User: The target is tissue metalloprotease inhibitor from Ancylostoma.

Target sequence: MRVAIVFIACFAVAHACKCEKKPRPPLEKLLCQSQFVTHAKVTKKRIDGYFIYYDLEHKEVYKPKDRSIPIELFSWREKENCGVPDLEEGKEYLIGGKVTDYGDGDLVISVSRCDLLRNWTDVSGEEKKLLGTFKCENQS

Starting binder: GKSLEELFDLLEELVYIIVNGKSEEGRKKAFEKAKEVHEKFKELGLYKHAEVVERFIKEGDFMAIAYLRKKVRERLNQ

Reply: All structures and binding outcomes here come from computed predictions, not measurements.

User: What is the expected binding outcome of p.Phe62Gln in the binder?

Reply: Probably improved binding. Phe62 touches the target's Ala12, Val13 and Trp76. Glutamine keeps only Trp76 but adds a hydrogen bond to it, which may explain the gain. Binder Val15 and Ile18 also reach that ring, although Met63 loses target Phe51. This candidate becomes the template.

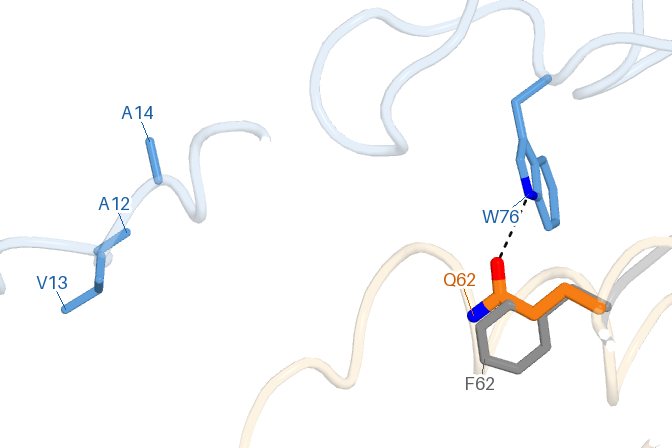
Position 62 in p.Phe62Gln, with the old side chain gray, the new one orange, and target Ala12, Val13 and Trp76 blue. In every panel, a dashed line is a polar contact in that particular model; the text counts only contacts that most of the models share.

User: Would swapping the template for the p.Asn20Phe, p.Arg55Met, p.Phe56Tyr candidate improve binding?

Reply: Yes, a predicted improvement. Phe20 and Met55 rest against target Tyr50 and Tyr102, respectively, which their polar predecessors only graze. Position 56 makes no lasting contact either way, and binder Met63 regains target Phe51. Covering the tyrosines with nonpolar groups plausibly helps, but no mutation can take individual credit. All three enter the template.

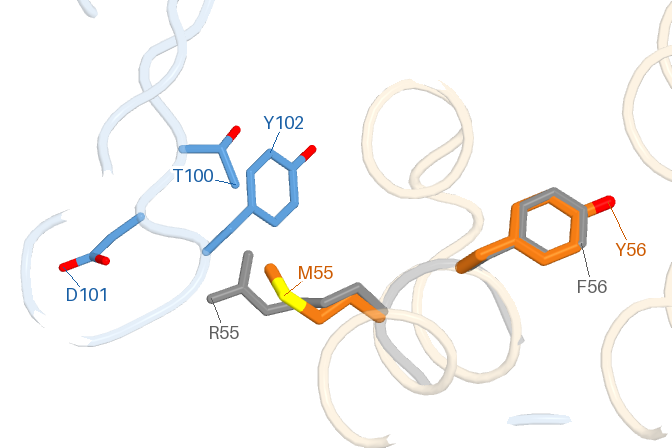
Mutations p.Arg55Met and p.Phe56Tyr with target Thr100, Asp101 and Tyr102, the old binder overlaid on the new pose.

User: Is p.Glu59Met with p.Ala66Met and p.Tyr67Phe predicted to improve on the template?

Reply: No, a step backward. Met66 extends alanine's contacts with target Phe51 and Phe74 to Tyr53 and Ser75, while Phe67 lacks the hydroxyl that bonds to target Asp106. Position 59 stays unengaged. Crowding or the missing bond could be responsible.

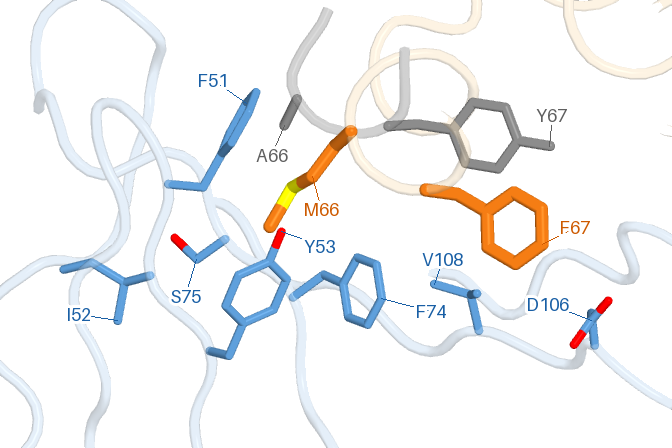
Mutations p.Ala66Met and p.Tyr67Phe with target Phe51, Tyr53, Phe74 and Asp106.

User: How do p.Phe20His, p.Glu59Tyr and p.Gln62Tyr together change affinity?

Reply: They probably lower it. His20 trades packing against target Tyr50 for a hydrogen bond, and Tyr59 finds no partner. Tyr62 still touches target Trp76 but loses glutamine's hydrogen bond, consistent with the earlier preference over phenylalanine.

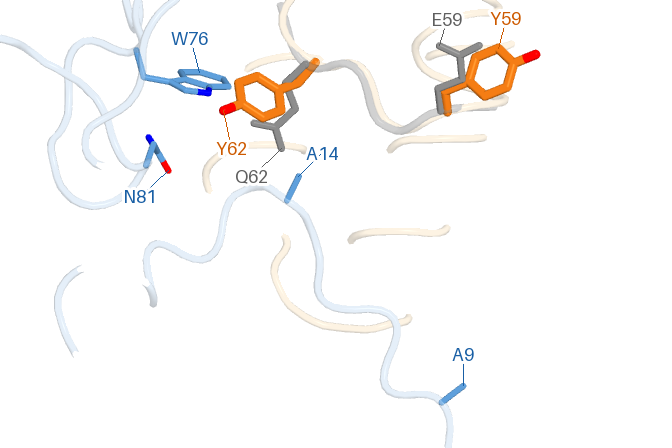
Mutations p.Gln62Tyr and p.Glu59Tyr with target Ala14, Trp76 and Asn81.

User: Does p.Asp61Pro make this a better binder?

Reply: No, a much worse one in the prediction. Asp61, in the loop before the binder's fourth helix, lies against target Tyr102 and hydrogen-bonds to it. Proline cannot supply that side-chain bond and may distort the loop, though the candidate's placement is too uncertain to tell.

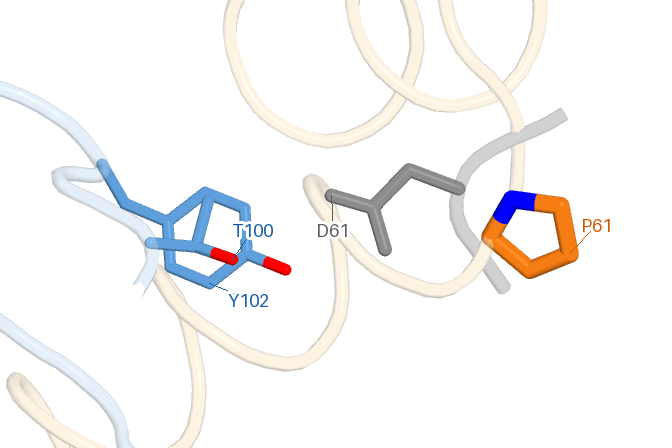
Mutation p.Asp61Pro with target Thr100 and Tyr102, the candidate overlaid on the template's pose.

User: What is the expected outcome of p.Val19Ile, p.Phe31Leu and p.Ile57Phe together?

Reply: Probably greatly diminished binding. Ile19 keeps valine's partners, target Tyr50 and Trp76, and the other positions have no stable target contact before or after. The binder shifts, perhaps through altered internal packing, but the contacts leave the loss unexplained.

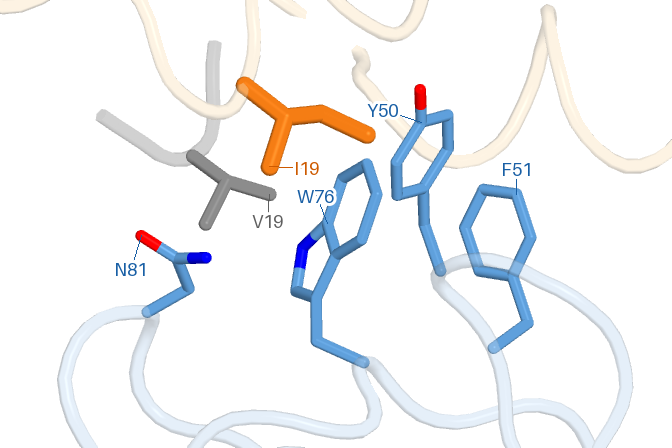
Mutation p.Val19Ile with target Tyr50, Phe51 and Trp76.

User: Would swapping the template for the p.Ile18Ala, p.Glu24Phe, p.Arg27Ile candidate improve binding?

Reply: No, a predicted setback. Ile18, on the binder's first helix, leans on target Trp76, which the shorter alanine hardly reaches. Positions 24 and 27 remain unengaged. Uncovering the tryptophan is a plausible cause, though not an isolated one.

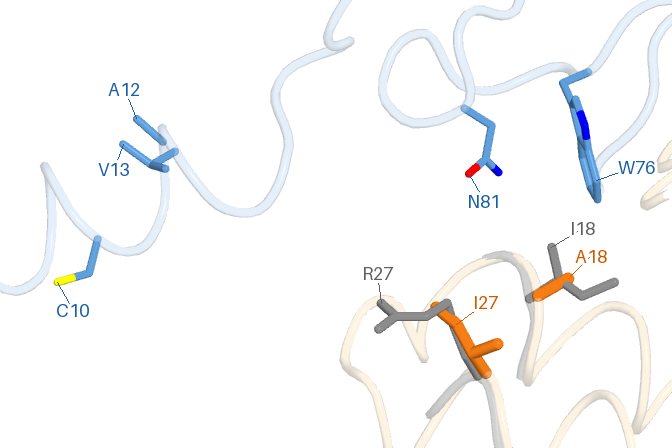
Mutations p.Ile18Ala and p.Arg27Ile with target Val13, Trp76 and Asn81.

User: Is p.Val19Ala with p.Lys22Leu and p.Lys48Glu predicted to be an improvement?

Reply: No, roughly equal. Ala19 loses target Tyr50, keeps Trp76 and bonds to Asn81 through its backbone. Leu22 retains target His15 but drops lysine's bond to Asn81. Glu48 replaces a salt bridge to target Asp104 with a like-charge pairing. These changes may be minor or may offset each other.

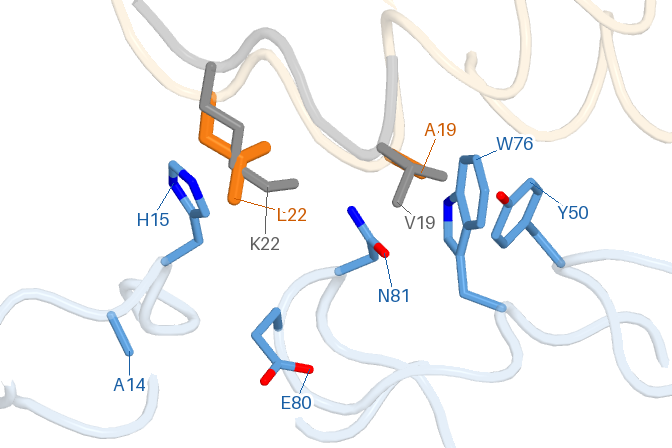
Mutations p.Val19Ala and p.Lys22Leu with target His15, Tyr50, Trp76 and Asn81.

User: How does p.Lys58Ala change affinity?

Reply: It probably leaves it unchanged. Neither side chain at this third-helix position holds onto the target. Binder Lys22 gains a hydrogen bond to the backbone of target Glu80, without evident benefit.

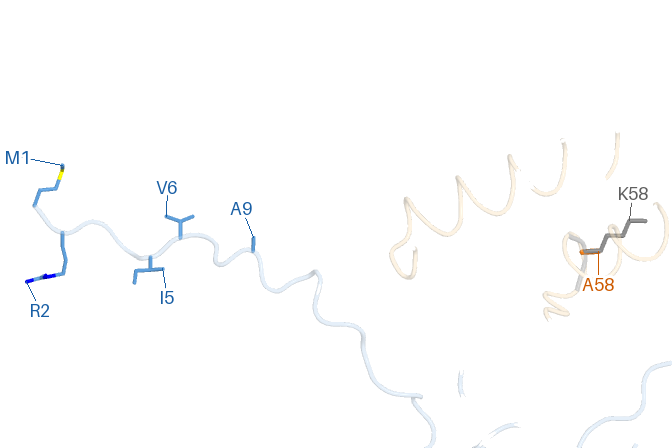
Mutation p.Lys58Ala with target Ile5, Val6 and Ala9.

User: Does p.Lys71Met make this a better binder?

Reply: No, it is predicted to be no different. Lys71 forms a salt bridge with target Asp106, whereas neutral methionine has no lasting partner. That bridge appears dispensable, perhaps because water competes for both charges.

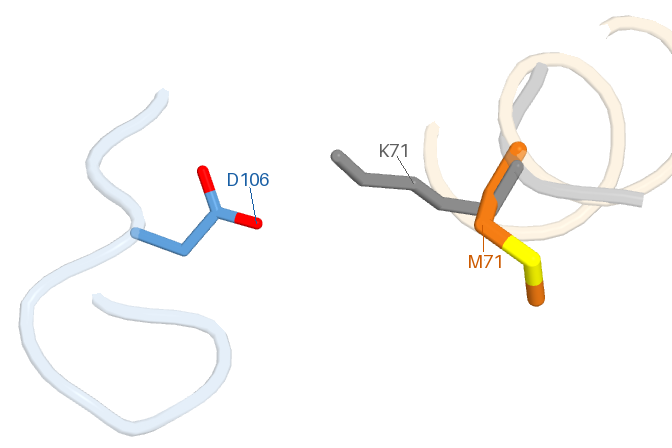
Mutation p.Lys71Met with target Asp106.

User: What is the expected binding outcome of p.Ala66Asn?

Reply: Probably greatly diminished binding. Ala66, on the fourth helix, sits against target Phe51 and Phe74. Asparagine loses Phe74 and hydrogen-bonds to target Tyr53 as the binder shifts. Together with the methionine candidate, this suggests there is little room for a larger side chain.

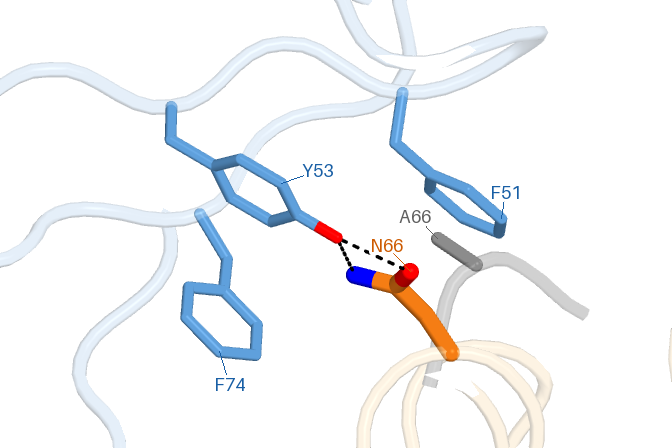
Mutation p.Ala66Asn with target Phe51, Tyr53 and Phe74.

User: Would swapping the template for the p.Val19Ala, p.Ser23Glu, p.Arg73Leu candidate improve binding?

Reply: No, the predicted change is lateral. Ala19 again exchanges target Tyr50 for a backbone bond to Asn81, while binder Tyr16 picks up Tyr50. Glu23 gains a salt bridge to target Lys18, and Leu73 gives up arginine's bridge to target Asp48. Gains and losses may balance.

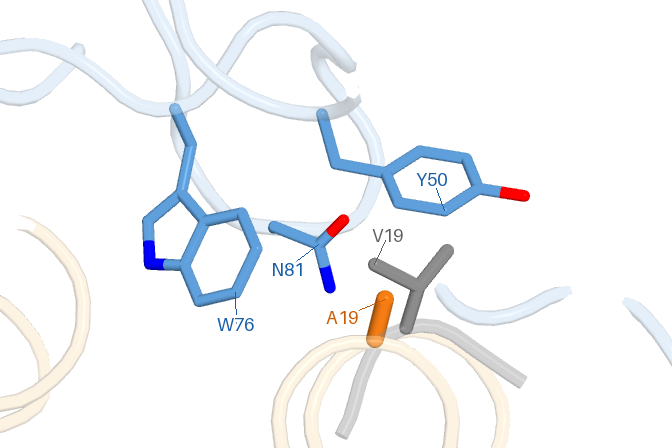
Mutation p.Val19Ala with target Tyr50, Trp76 and Asn81.

User: Is p.Arg69Asn predicted to improve on the template?

Reply: No, a large step backward. Both side chains touch target Phe51, but short, neutral asparagine cannot keep the salt bridge to target Asp48. Binder Gln62 also loses its bond to target Trp76, and Met63 its contact with Phe51, suggesting that Arg69 helps seat the whole helix.

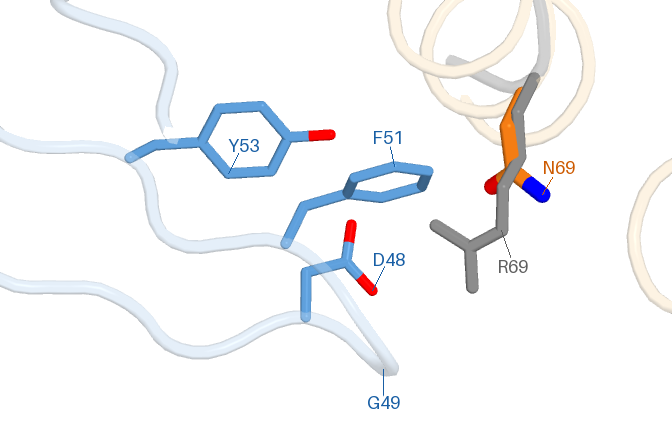
Mutation p.Arg69Asn with target Asp48, Phe51 and Tyr53.

User: How does p.Glu59Asp change affinity?

Reply: It probably leaves it unchanged. The side chain shortens but keeps its charge, and neither version consistently touches the target.

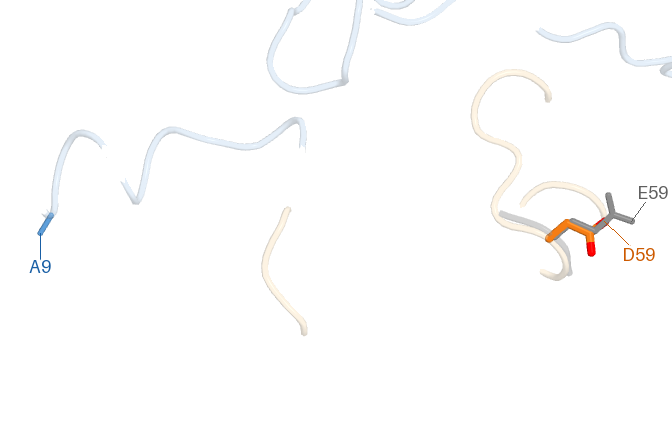
Mutation p.Glu59Asp with target Ala9.

User: Do p.Lys48Leu, p.Met55Ala and p.Ala66Gln together make this a better binder?

Reply: No, a far worse one by prediction. Leu48 forfeits the bridge to target Asp104, Ala55 scarcely reaches target Tyr102, and Gln66 loses target Phe74. Binder Gln62 and Tyr67 also lose their bonds to target Trp76 and Asp106, with Tyr67 turning to Asp104. Crowding at position 66 fits the earlier candidates, but the other mutations may contribute.

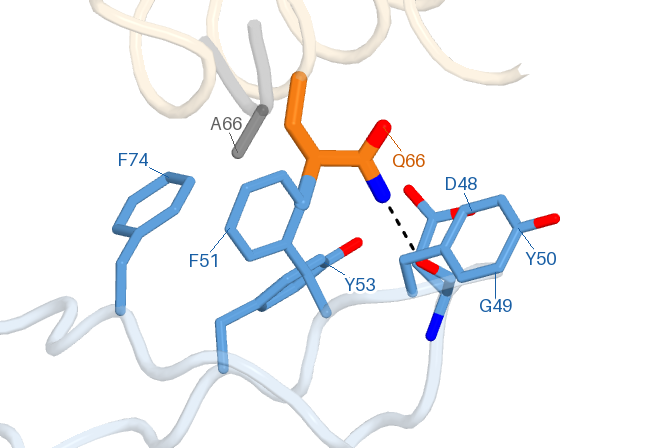
Mutation p.Ala66Gln with target Phe51, Tyr53 and Phe74.

User: What is the expected binding outcome of p.Tyr67Ile?

Reply: Probably greatly diminished binding. Tyr67 lies against target Tyr102, Asp106 and Val108 and hydrogen-bonds to Asp106. Isoleucine loses Asp106 and picks up target Phe51 and Phe74 as the binder shifts, with binder Val15 and Ile18 leaving target Trp76. As the phenylalanine candidate also hints, hydrophobicity alone seems insufficient here.

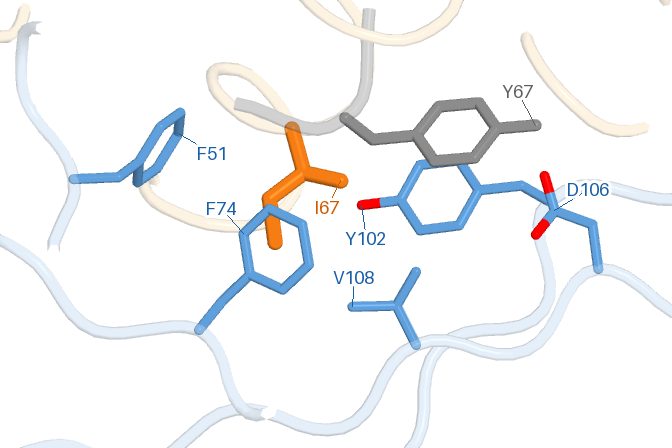
Mutation p.Tyr67Ile with target Phe51, Phe74, Tyr102, Asp106 and Val108.

User: Which design is best overall?

Reply: The template carrying p.Asn20Phe, p.Arg55Met, p.Phe56Tyr and p.Gln62 in place of the original phenylalanine, that is, p.Phe62Gln. It is predicted to bind far better than the start, with a confidently modelled interface.

Its sequence: GKSLEELFDLLEELVYIIVFGKSEEGRKKAFEKAKEVHEKFKELGLYKHAEVVEMYIKEGDQMAIAYLRKKVRERLNQ

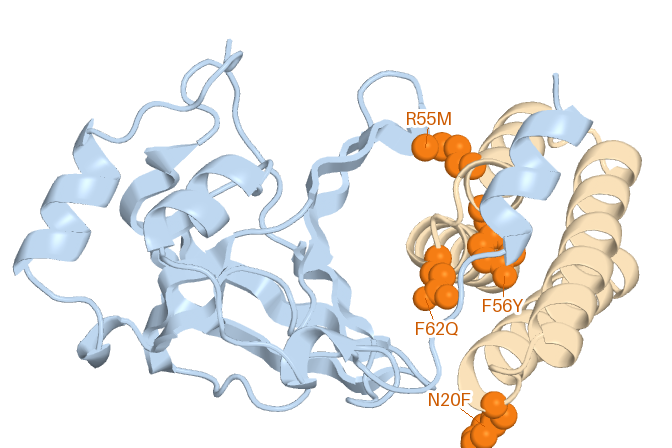
The final complex, with the target pale blue, the binder pale orange and the mutated side chains as orange spheres.

User: What does this target want from a binder?

Reply: The predictions favor close packing over its aromatic residues, secured by selected polar bonds. On the binder's fourth helix, they favor Gln62 bonding to target Trp76, nonpolar Met63 and small Ala66 against target Phe51 and Phe74, Tyr67 bonding to target Asp106, and long, positive Arg69 reaching target Asp48. Just before that helix, Asp61 bonds to target Tyr102.

With less certainty, they favor nonpolar side chains at binder positions 18, 20 and 55, covering target Trp76, Tyr50 and Tyr102, respectively. Binder positions 58, 59 and 71 tolerate the single mutations tried.

They disfavor proline at binder position 61, aromatic rings at 62, anything larger than alanine at 66, and replacing Tyr67 or Arg69 with residues that lose their polar bonds.